# Fitting a minibinder to a heme-degrading domain

The surface this binder covers combines helices and loops, with nonpolar patches set among histidines and charged side chains. It belongs to a heme-degrading domain-containing protein from Bacillota, and the 83-residue minibinder meets it with strands and their adjoining loops. All structures and binding effects described here are computed, not measured.

Target sequence: MTAKELMKQCEAEEKELKFREFSSETALAVGMALIEEAKNRNNKICIDIAIAGRRLFHYSSDGNAVSNDIMIERKKKTAMHTGHSSLWAHYMLEDCGMNIKEKWALEPSEYAQVGGAFPIRLENCQTAIGTITCSGFNHEQDHSIIIDVCRKLKKENVL

Starting binder: GKIVTVKLPESEDKDIIVKADDNVLVDAPYDNAEMLYFKEDGSFVDIYMSGDKLTVAVNIKDEKTKEVEVKFGDKTEKAKVKN

Structure prediction before any mutation:
């Protein structure tokens, strides 16, 4: 698939996975499901779930490093800046042949151009209100674990 | 600083070496996750697989640096630093 096609796939995921509401209980449910799924995939995970800058959930597996927290902050800043997943930002930049500094005048030390942050959007609100962010896998897998868990929880009527 | 990106095909040998001219910035095995290295001068190296290609993004602070070289197992790729 081309970068443009993958970018459009990220947009479709964002339309599919909006939330009716997003409370501290929602964050706990999503966070715990992400921990369980990372265990099922035999991998470490670092998780951050935040609404309007307020941290609702944070978890870091044994063996993670401070760099995982730095990855988290950089990814969520990109998602909030663009209003899209950080994987969308990755494919947008690939499609236009630019890096994040050239395209958006953002410092790469502070803003990531890789997947793993997903915007929280309420069904009746145009603006992303927060992020679900992961590190600990490869960047495409950091993104897909969020998508897979959110889809599962919606099917189970938890979300 | 300047950002240089190098892409290499997947390798069975998973050792990664990243050099800015003669300076080794990274010498480590690929661990199947994103790898991020900050240097004391504020430069950094971000390493990740994207699809089936290793991507190495280097934020260079030393303006004298002319070239980035990346080895991934037996694969080697170079990129020149543009002014």
């Amino acid at each position: 698939m081309t970068a443009k096609e993958l970018m459009k796939q990220c947009e479709a995921e964002e339309k599919e996975l909006k939330f009716r509401e997003f409370s501290s209980e929602t964050a706990l449910a999503v966070g715990m499901a992400l921990i369980e799924e990372a265990k099922n995939r035999n991998n470490k995970i670092c998780i951050d779930i935040a609404i309007a800058g307020r941290r609702l959930f944070h978890y870091s597996s044994d063996g993670n490093a401070v760099s995982n927290d730095i990855m988290i902050e950089r990814k969520k800043k990109t998602a909030m800046h663009t209003g899209h997943s950080s994987l969308w930002a990755h494919y947008m930049l690939e499609d236009c042949g630019m890096n994040i500094k050239e395209k958006w005048a953002l410092e790469p030390s502070e803003y990531a151009q890789v997947g793993g942050a997903f915007p929280i959007r309420l069904e009746n609100c145009q603006t992303a209100i927060g992020t679900i962010t992961c590190s600990g896998f490869n960047h495409e897998q950091d993104h897909s674990i969020i998508i897979d868990v959110c889809r599962k929880l919606k099917k189970e009527n938890v979300l | 600083g300047k950002i240089v990106t190098v892409k290499l095909p997947e390798s069975e040998d998973k050792d990664i070496i990243v050099k800015a001219d003669d300076n080794v910035l990274v010498d480590a095995p690929y661990d199947n996750a994103e790898m991020l290295y900050f240097k004391e001068d504020g430069s950094f190296v971000d390493i990740y697989m994207s699809g089936d290609k290793l991507t190495v993004a280097v934020n260079i602070k030393d303006e004298k640096t002319k070239e980035v070289e990346v080895k991934f197992g037996d694969k080697t790729e170079k990129a020149k630093v543009k002014n």

Each design makes replacements in the binder and is compared with the baseline, the best design up to that point. Residues of the target are always labelled as such.

## Strands 4 and 5 and the amino terminus

Design 1. What does Y to F at position 37 do?

Prediction: The modelled interface improves, and this design becomes the baseline. The replacement removes a hydroxyl from a strand 4 ring, and neither residue makes steady contact with the target. Elsewhere, binder S50 gains a hydrogen bond to target H139, so the benefit may be indirect.

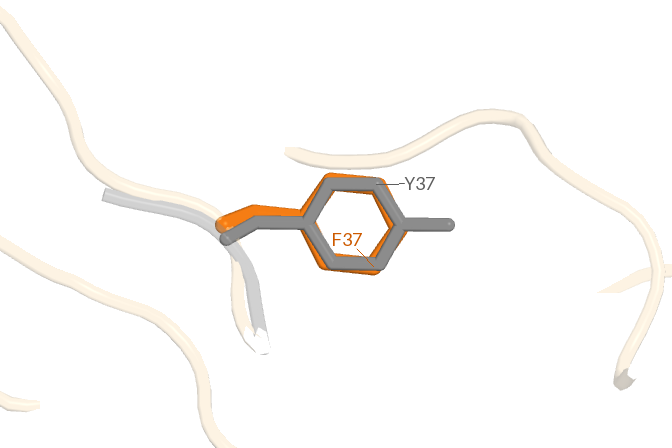
Y to F at position 37 has no target residue near enough to draw; close-ups show old side chains in gray, new ones in orange and target residues in blue. Only one of the repeated predictions is pictured each time, with dashes for its possible hydrogen bonds; a bond that most other predictions lack is treated as absent in the text.

Design 2. What follows from G to S at position 1, D to E at 15, M to G at 35 and A to N at 57?

Prediction: The combination is expected to be harmful, so the baseline stays. S1 hydrogen-bonds to target K101, as the glycine backbone did, and position 15 remains out of contact. Position 35 loses a faint touch on target M71, while N57 just grazes target Q113. Binder E34 now lies near the like charge of target D142, a possible cost, but no single cause stands out.

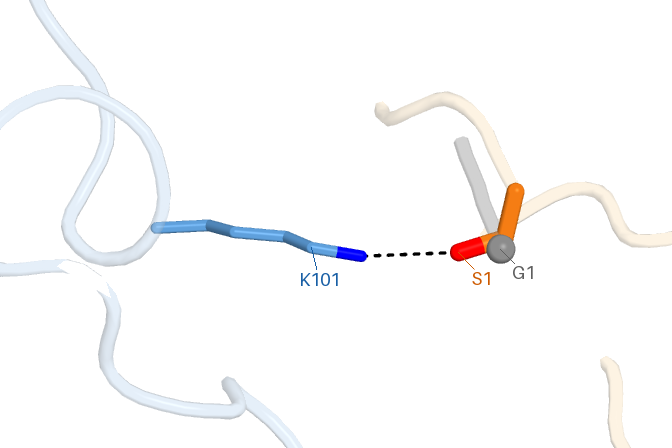
G to S at position 1, with target K101.

Design 3. How does the binder fare with I to Q at position 3, E to D at 34, L to M at 36 and M to F at 49?

Prediction: The modelled interface deteriorates sharply, with no reliable placement of the binder. In the baseline, I3 rests against target N99, K101 and P108, E34 and L36 lie on target M71, and E34 pairs with target R74. M49 only skims the surface. A polar residue at 3 or a shorter acid at 34 could disturb this fit, but the effects cannot be separated.

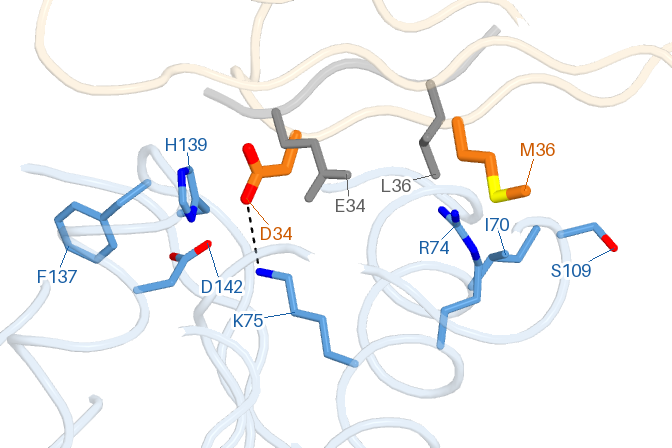
E to D at 34 and L to M at 36, near target I70, R74, K75 and H139.

Design 4. What about G to S at position 1 with M to P at 49?

Prediction: This pair is predicted to be harmful and is dropped. S1 again bonds to target K101. P49 sits against target N138, which methionine hardly reached, but neighboring binder S50 loses its bond to target H139. Proline restricts the backbone and lacks an amide hydrogen, so it may distort strand 5.

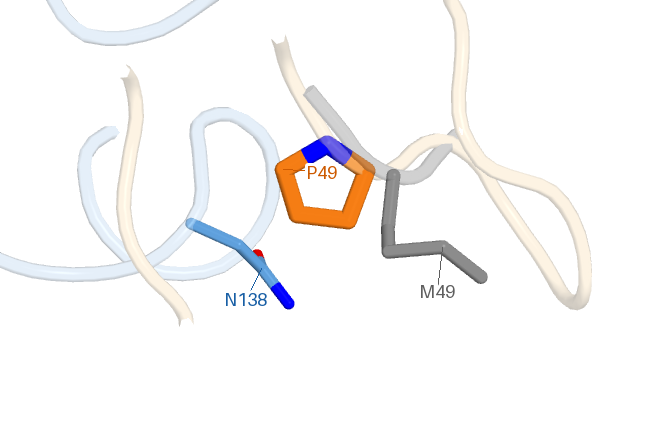
M to P at position 49, with target N138.

Design 5. What happens with L to M at position 36 and D to W at 46?

Prediction: The modelled interface deteriorates severely, and no dependable pose emerges. Baseline L36 lies against target M71, and D46, on strand 5, forms a salt bridge with target R74. Bulky, uncharged tryptophan cannot supply that pairing, a plausible cause, although the methionine may contribute.

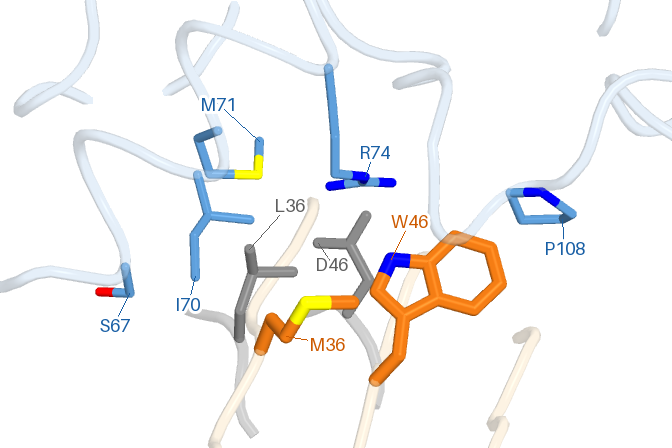
L to M at 36 and D to W at 46, near target I70, M71 and R74.

## The target loop around P108

Design 6. What comes of I to V at position 3 and A to Q at 57?

Prediction: Together they are predicted to be helpful, and both enter the baseline. The smaller V3, on strand 1, keeps contact with target N99 but gives up target K101 and P108. On strand 6, glutamine reaches where alanine could not and hydrogen-bonds to target Q113. Binder E34 also settles against target H139, close to target D142. The new bond could explain the gain, but neither replacement is tested alone.

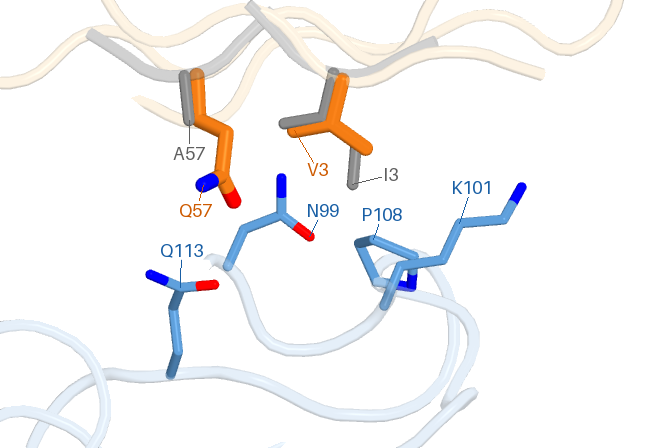
I to V at 3 and A to Q at 57, with target N99, K101, P108 and Q113.

Design 7. How does F to R at position 44 affect the fit?

Prediction: The modelled interface deteriorates, so the baseline keeps F44. That strand 5 ring lies on target P108 and S109. Arginine retains target S109 and bonds to its backbone, but leaves target P108 and brings a positive charge near target R74. Repulsion may outweigh the new bond. Binder E34 also loses target M71, though V3 regains target K101 and P108.

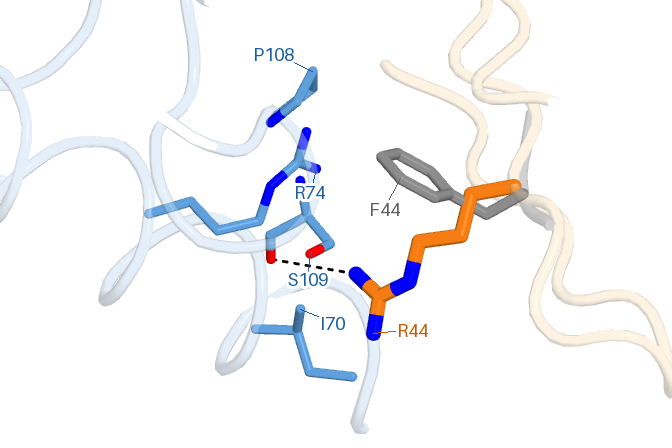
F to R at position 44, with target I70, R74, P108 and S109.

## The binder loop beside target M71

Design 8. What is the effect of E to P at position 34?

Prediction: Proline is expected to be very harmful and is not kept. Baseline E34 touches target M71 and H139 and pairs with target K75, while lying near acidic target D142. P34 contacts only target N138 and H139. Binder L36 moves from target M71 to R74, and binder Y48 loses target H139, suggesting that a stiffened loop disturbs the surrounding packing.

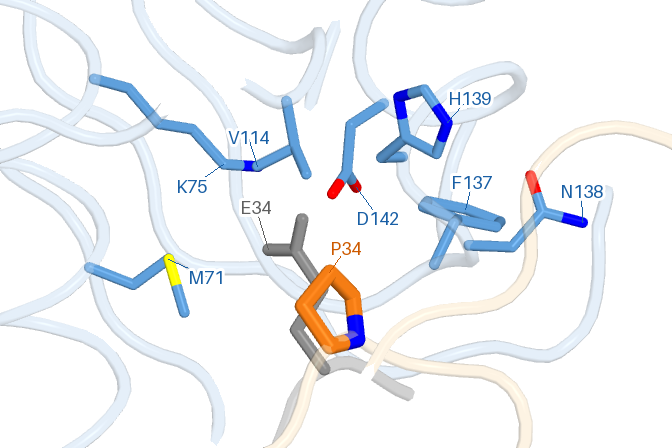
E to P at position 34, near target M71, K75, N138, H139 and D142.

Design 9. What is the effect of E to V at position 34?

Prediction: Valine is predicted to be helpful, giving a new baseline. It keeps target M71 and H139 and adds target V114, while binder N32 gains a backbone-to-backbone hydrogen bond with target N138. The salt bridge to target K75 goes, as does the like-charge encounter with target D142. Proline also removes the charge, so valine's advantage probably involves its nonpolar fit and ordinary backbone.

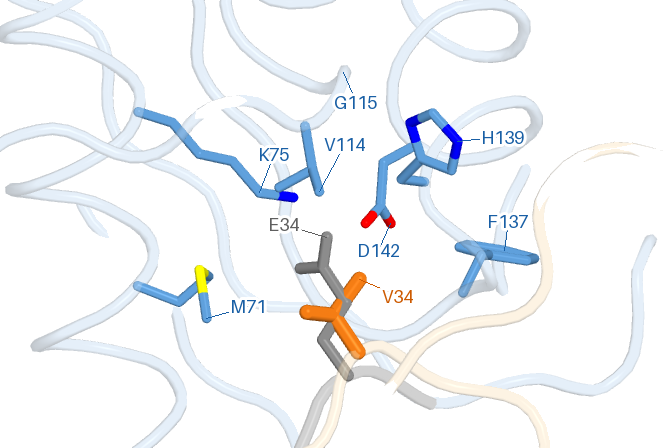
E to V at position 34, near target M71, V114, H139 and D142.

## The binder's sheet against the target helices

Design 10. What results from G to S at position 1, M to N at 35, L to F at 36 and F to N at 44?

Prediction: The modelled interface improves, and all four replacements join the baseline. F36 covers target S67, I70 and M71, as leucine did, with a broader nonpolar face. N44 leaves target P108 but touches target S109 and bonds to its backbone, like the earlier arginine without its charge. S1 bonds to target K101, and position 35 stays out of contact. Binder F38 gains target R74 and S109, and V3 gains target K101, while the N32 bond disappears. No single replacement can take the credit.

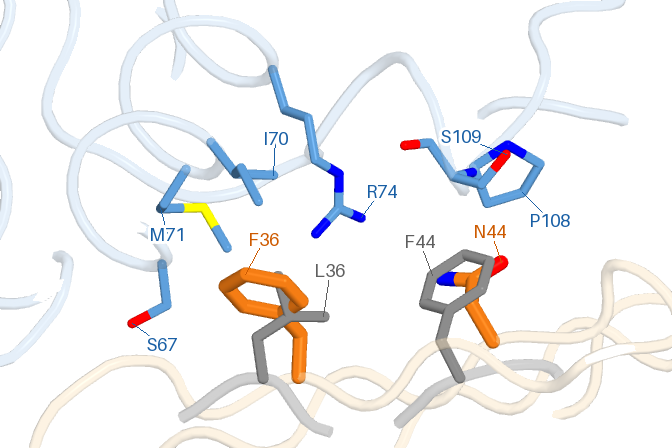
L to F at 36 and F to N at 44, near target I70, M71, R74 and S109.

Design 11. What does K to I at position 7 change?

Prediction: The replacement is predicted to be harmless but no better, so K7 stays. This strand 1 lysine forms a salt bridge with target E94, whereas isoleucine makes no lasting contact. The bridge apparently adds little, as is common when water competes for surface charges.

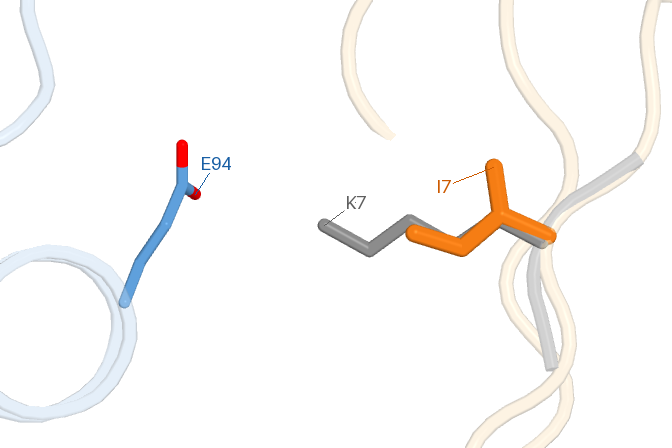
K to I at position 7, with target E94.

Design 12. How do K to E at position 7 and D to P at 46 play out?

Prediction: The modelled interface deteriorates drastically, leaving the binder's position uncertain. Neither new residue can form the old salt bridge, to target E94 or R74 respectively. Since losing the first was tolerated, suspicion falls on P46, which may also bend strand 5. Repulsion between binder E7 and target E94 remains possible.

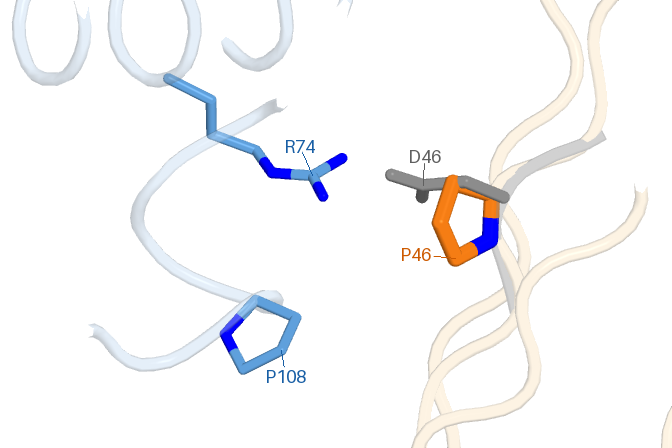
D to P at position 46, laid onto the baseline pose, with target R74 and P108.

## Along strand 5, from the target histidines to S109

Design 13. What happens with Y to G at position 48 and S to L at 50?

Prediction: The pair is expected to be severely harmful, and no trustworthy pose is found. Baseline Y48 nestles against target H90, V114 and H139, and S50 hydrogen-bonds to both histidines. Glycine removes the ring and leucine puts nonpolar bulk in place of a small hydroxyl, so either could undo the fit.

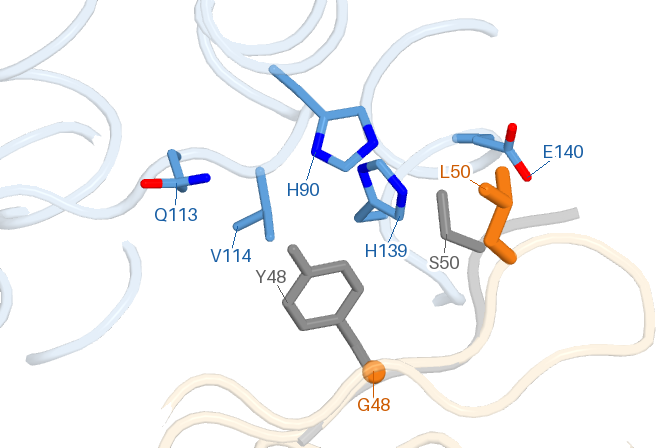
Y to G at 48 and S to L at 50, laid onto the baseline pose, near target H90, V114 and H139.

Design 14. What follows from F to Y at position 36, N to D at 44, D to S at 46 and S to A at 50?

Prediction: The modelled interface deteriorates greatly. Y36 keeps target I70 but trades target S67 and M71 for R74, while D44 preserves asparagine's contacts. S46 scarcely reaches target R74, and A50 only brushes the target histidines. Binder F38 loses target I70 and R74, and binder G51 loses its backbone bond to target E140. The missing polar links probably matter, though blame cannot be apportioned.

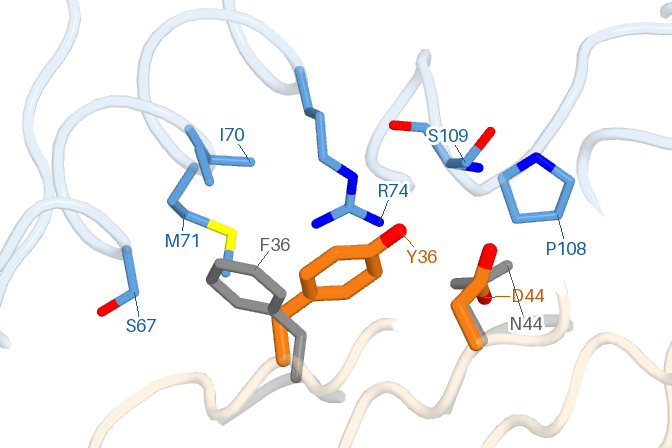
F to Y at 36 and N to D at 44, near target I70, M71, R74 and S109.

Design 15. What comes of F to M at position 36, S to D at 50, Q to N at 57 and N to E at 59?

Prediction: The set is predicted to be highly harmful. The binder shifts, M36 makes no steady contact, and binder V34 loses target M71, V114 and H139. D50 still bonds to both target histidines but sits near acidic target E94 and E140. The shorter N57 loses the bond to target Q113. E59 stays on target P108 and pairs with target K101, yet approaches target E107. Repulsion and lost packing may both contribute.

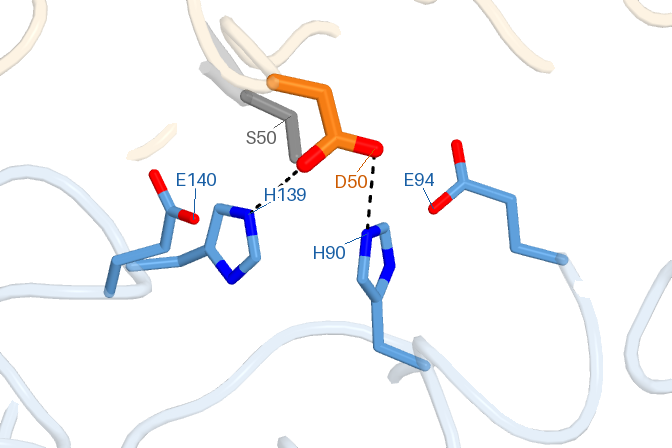
S to D at position 50, with target H90, E94, H139 and E140.

Design 16. How does the binder fare with Y to L at position 48 and S to A at 50?

Prediction: The modelled interface deteriorates steeply, with no convincing pose. Leucine lacks tyrosine's flat ring for resting on target H90, V114 and H139, and alanine lacks serine's hydroxyl for bonding to the histidines. Nonpolar side chains alone seem insufficient here, although either loss could dominate.

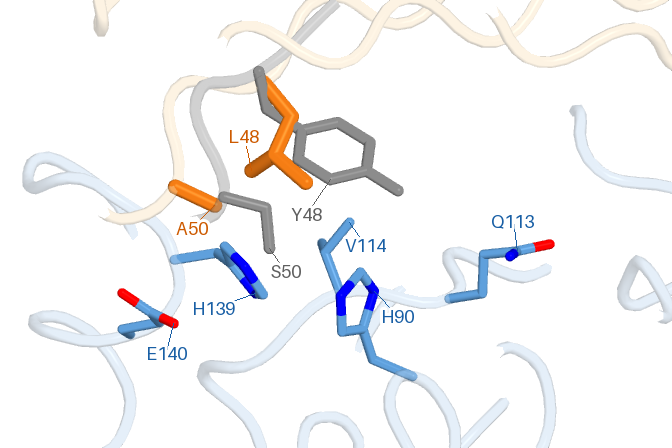
Y to L at 48 and S to A at 50, laid onto the baseline pose, near target H90, V114 and H139.

Design 17. What does N to Q at position 44 do?

Prediction: The modelled interface is essentially unchanged in quality, so N44 stays. The longer amide keeps target S109 and adds packing and a backbone bond at target P108. Meanwhile, binder F38 loses target R74 and binder Q57 stops packing against target Q113, so gains and losses may cancel.

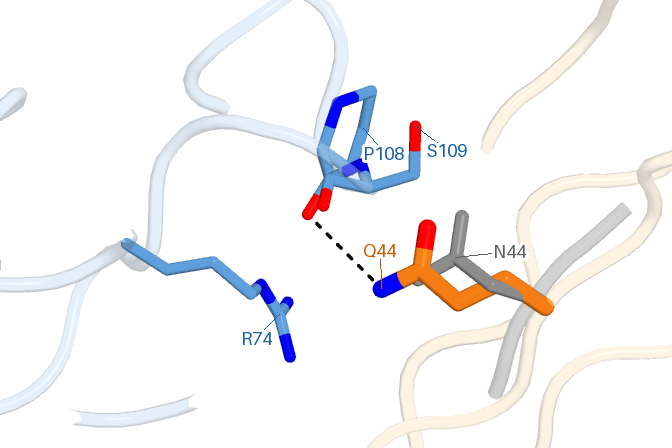
N to Q at position 44, with target R74, P108 and S109.

## What this target wants from a binder

Design 10 is the best overall, with a confidently modelled interface predicted to be far better than the starting one. It carries S1, V3, V34, N35, F36, F37, N44 and Q57.

Final binder: SKVVTVKLPESEDKDIIVKADDNVLVDAPYDNAVNFFFKEDGSNVDIYMSGDKLTVQVNIKDEKTKEVEVKFGDKTEKAKVKN

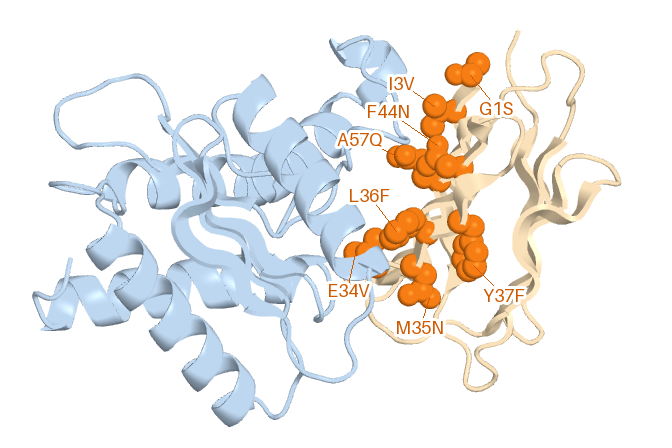
The whole final complex, with the target pale blue, the binder pale orange and side chains that differ from the start as orange spheres.

The predictions favor nonpolar side chains over the patch around target I70 and M71: valine at binder position 34, supported by its own single replacement, and phenylalanines at 36 and 38. On strand 5, they favor an acid at 46 facing target R74, an aromatic ring at 48 against target H90, V114 and H139, and a small hydroxyl at 50 bonding to those histidines. Every design altering these three positions fares much worse, though always with other replacements present.

Neutral amides appear to suit position 44, beside target S109, and glutamine at 57 is long enough to bond to target Q113. F37 is favored without touching the target, whereas the salt bridge from binder K7 looks dispensable.

The predictions argue against proline at 34 and a positive charge at 44. More tentatively, since the evidence comes from combined replacements, they discourage proline in strand 5, methionine at 36 and an acid at 50, between target E94 and E140.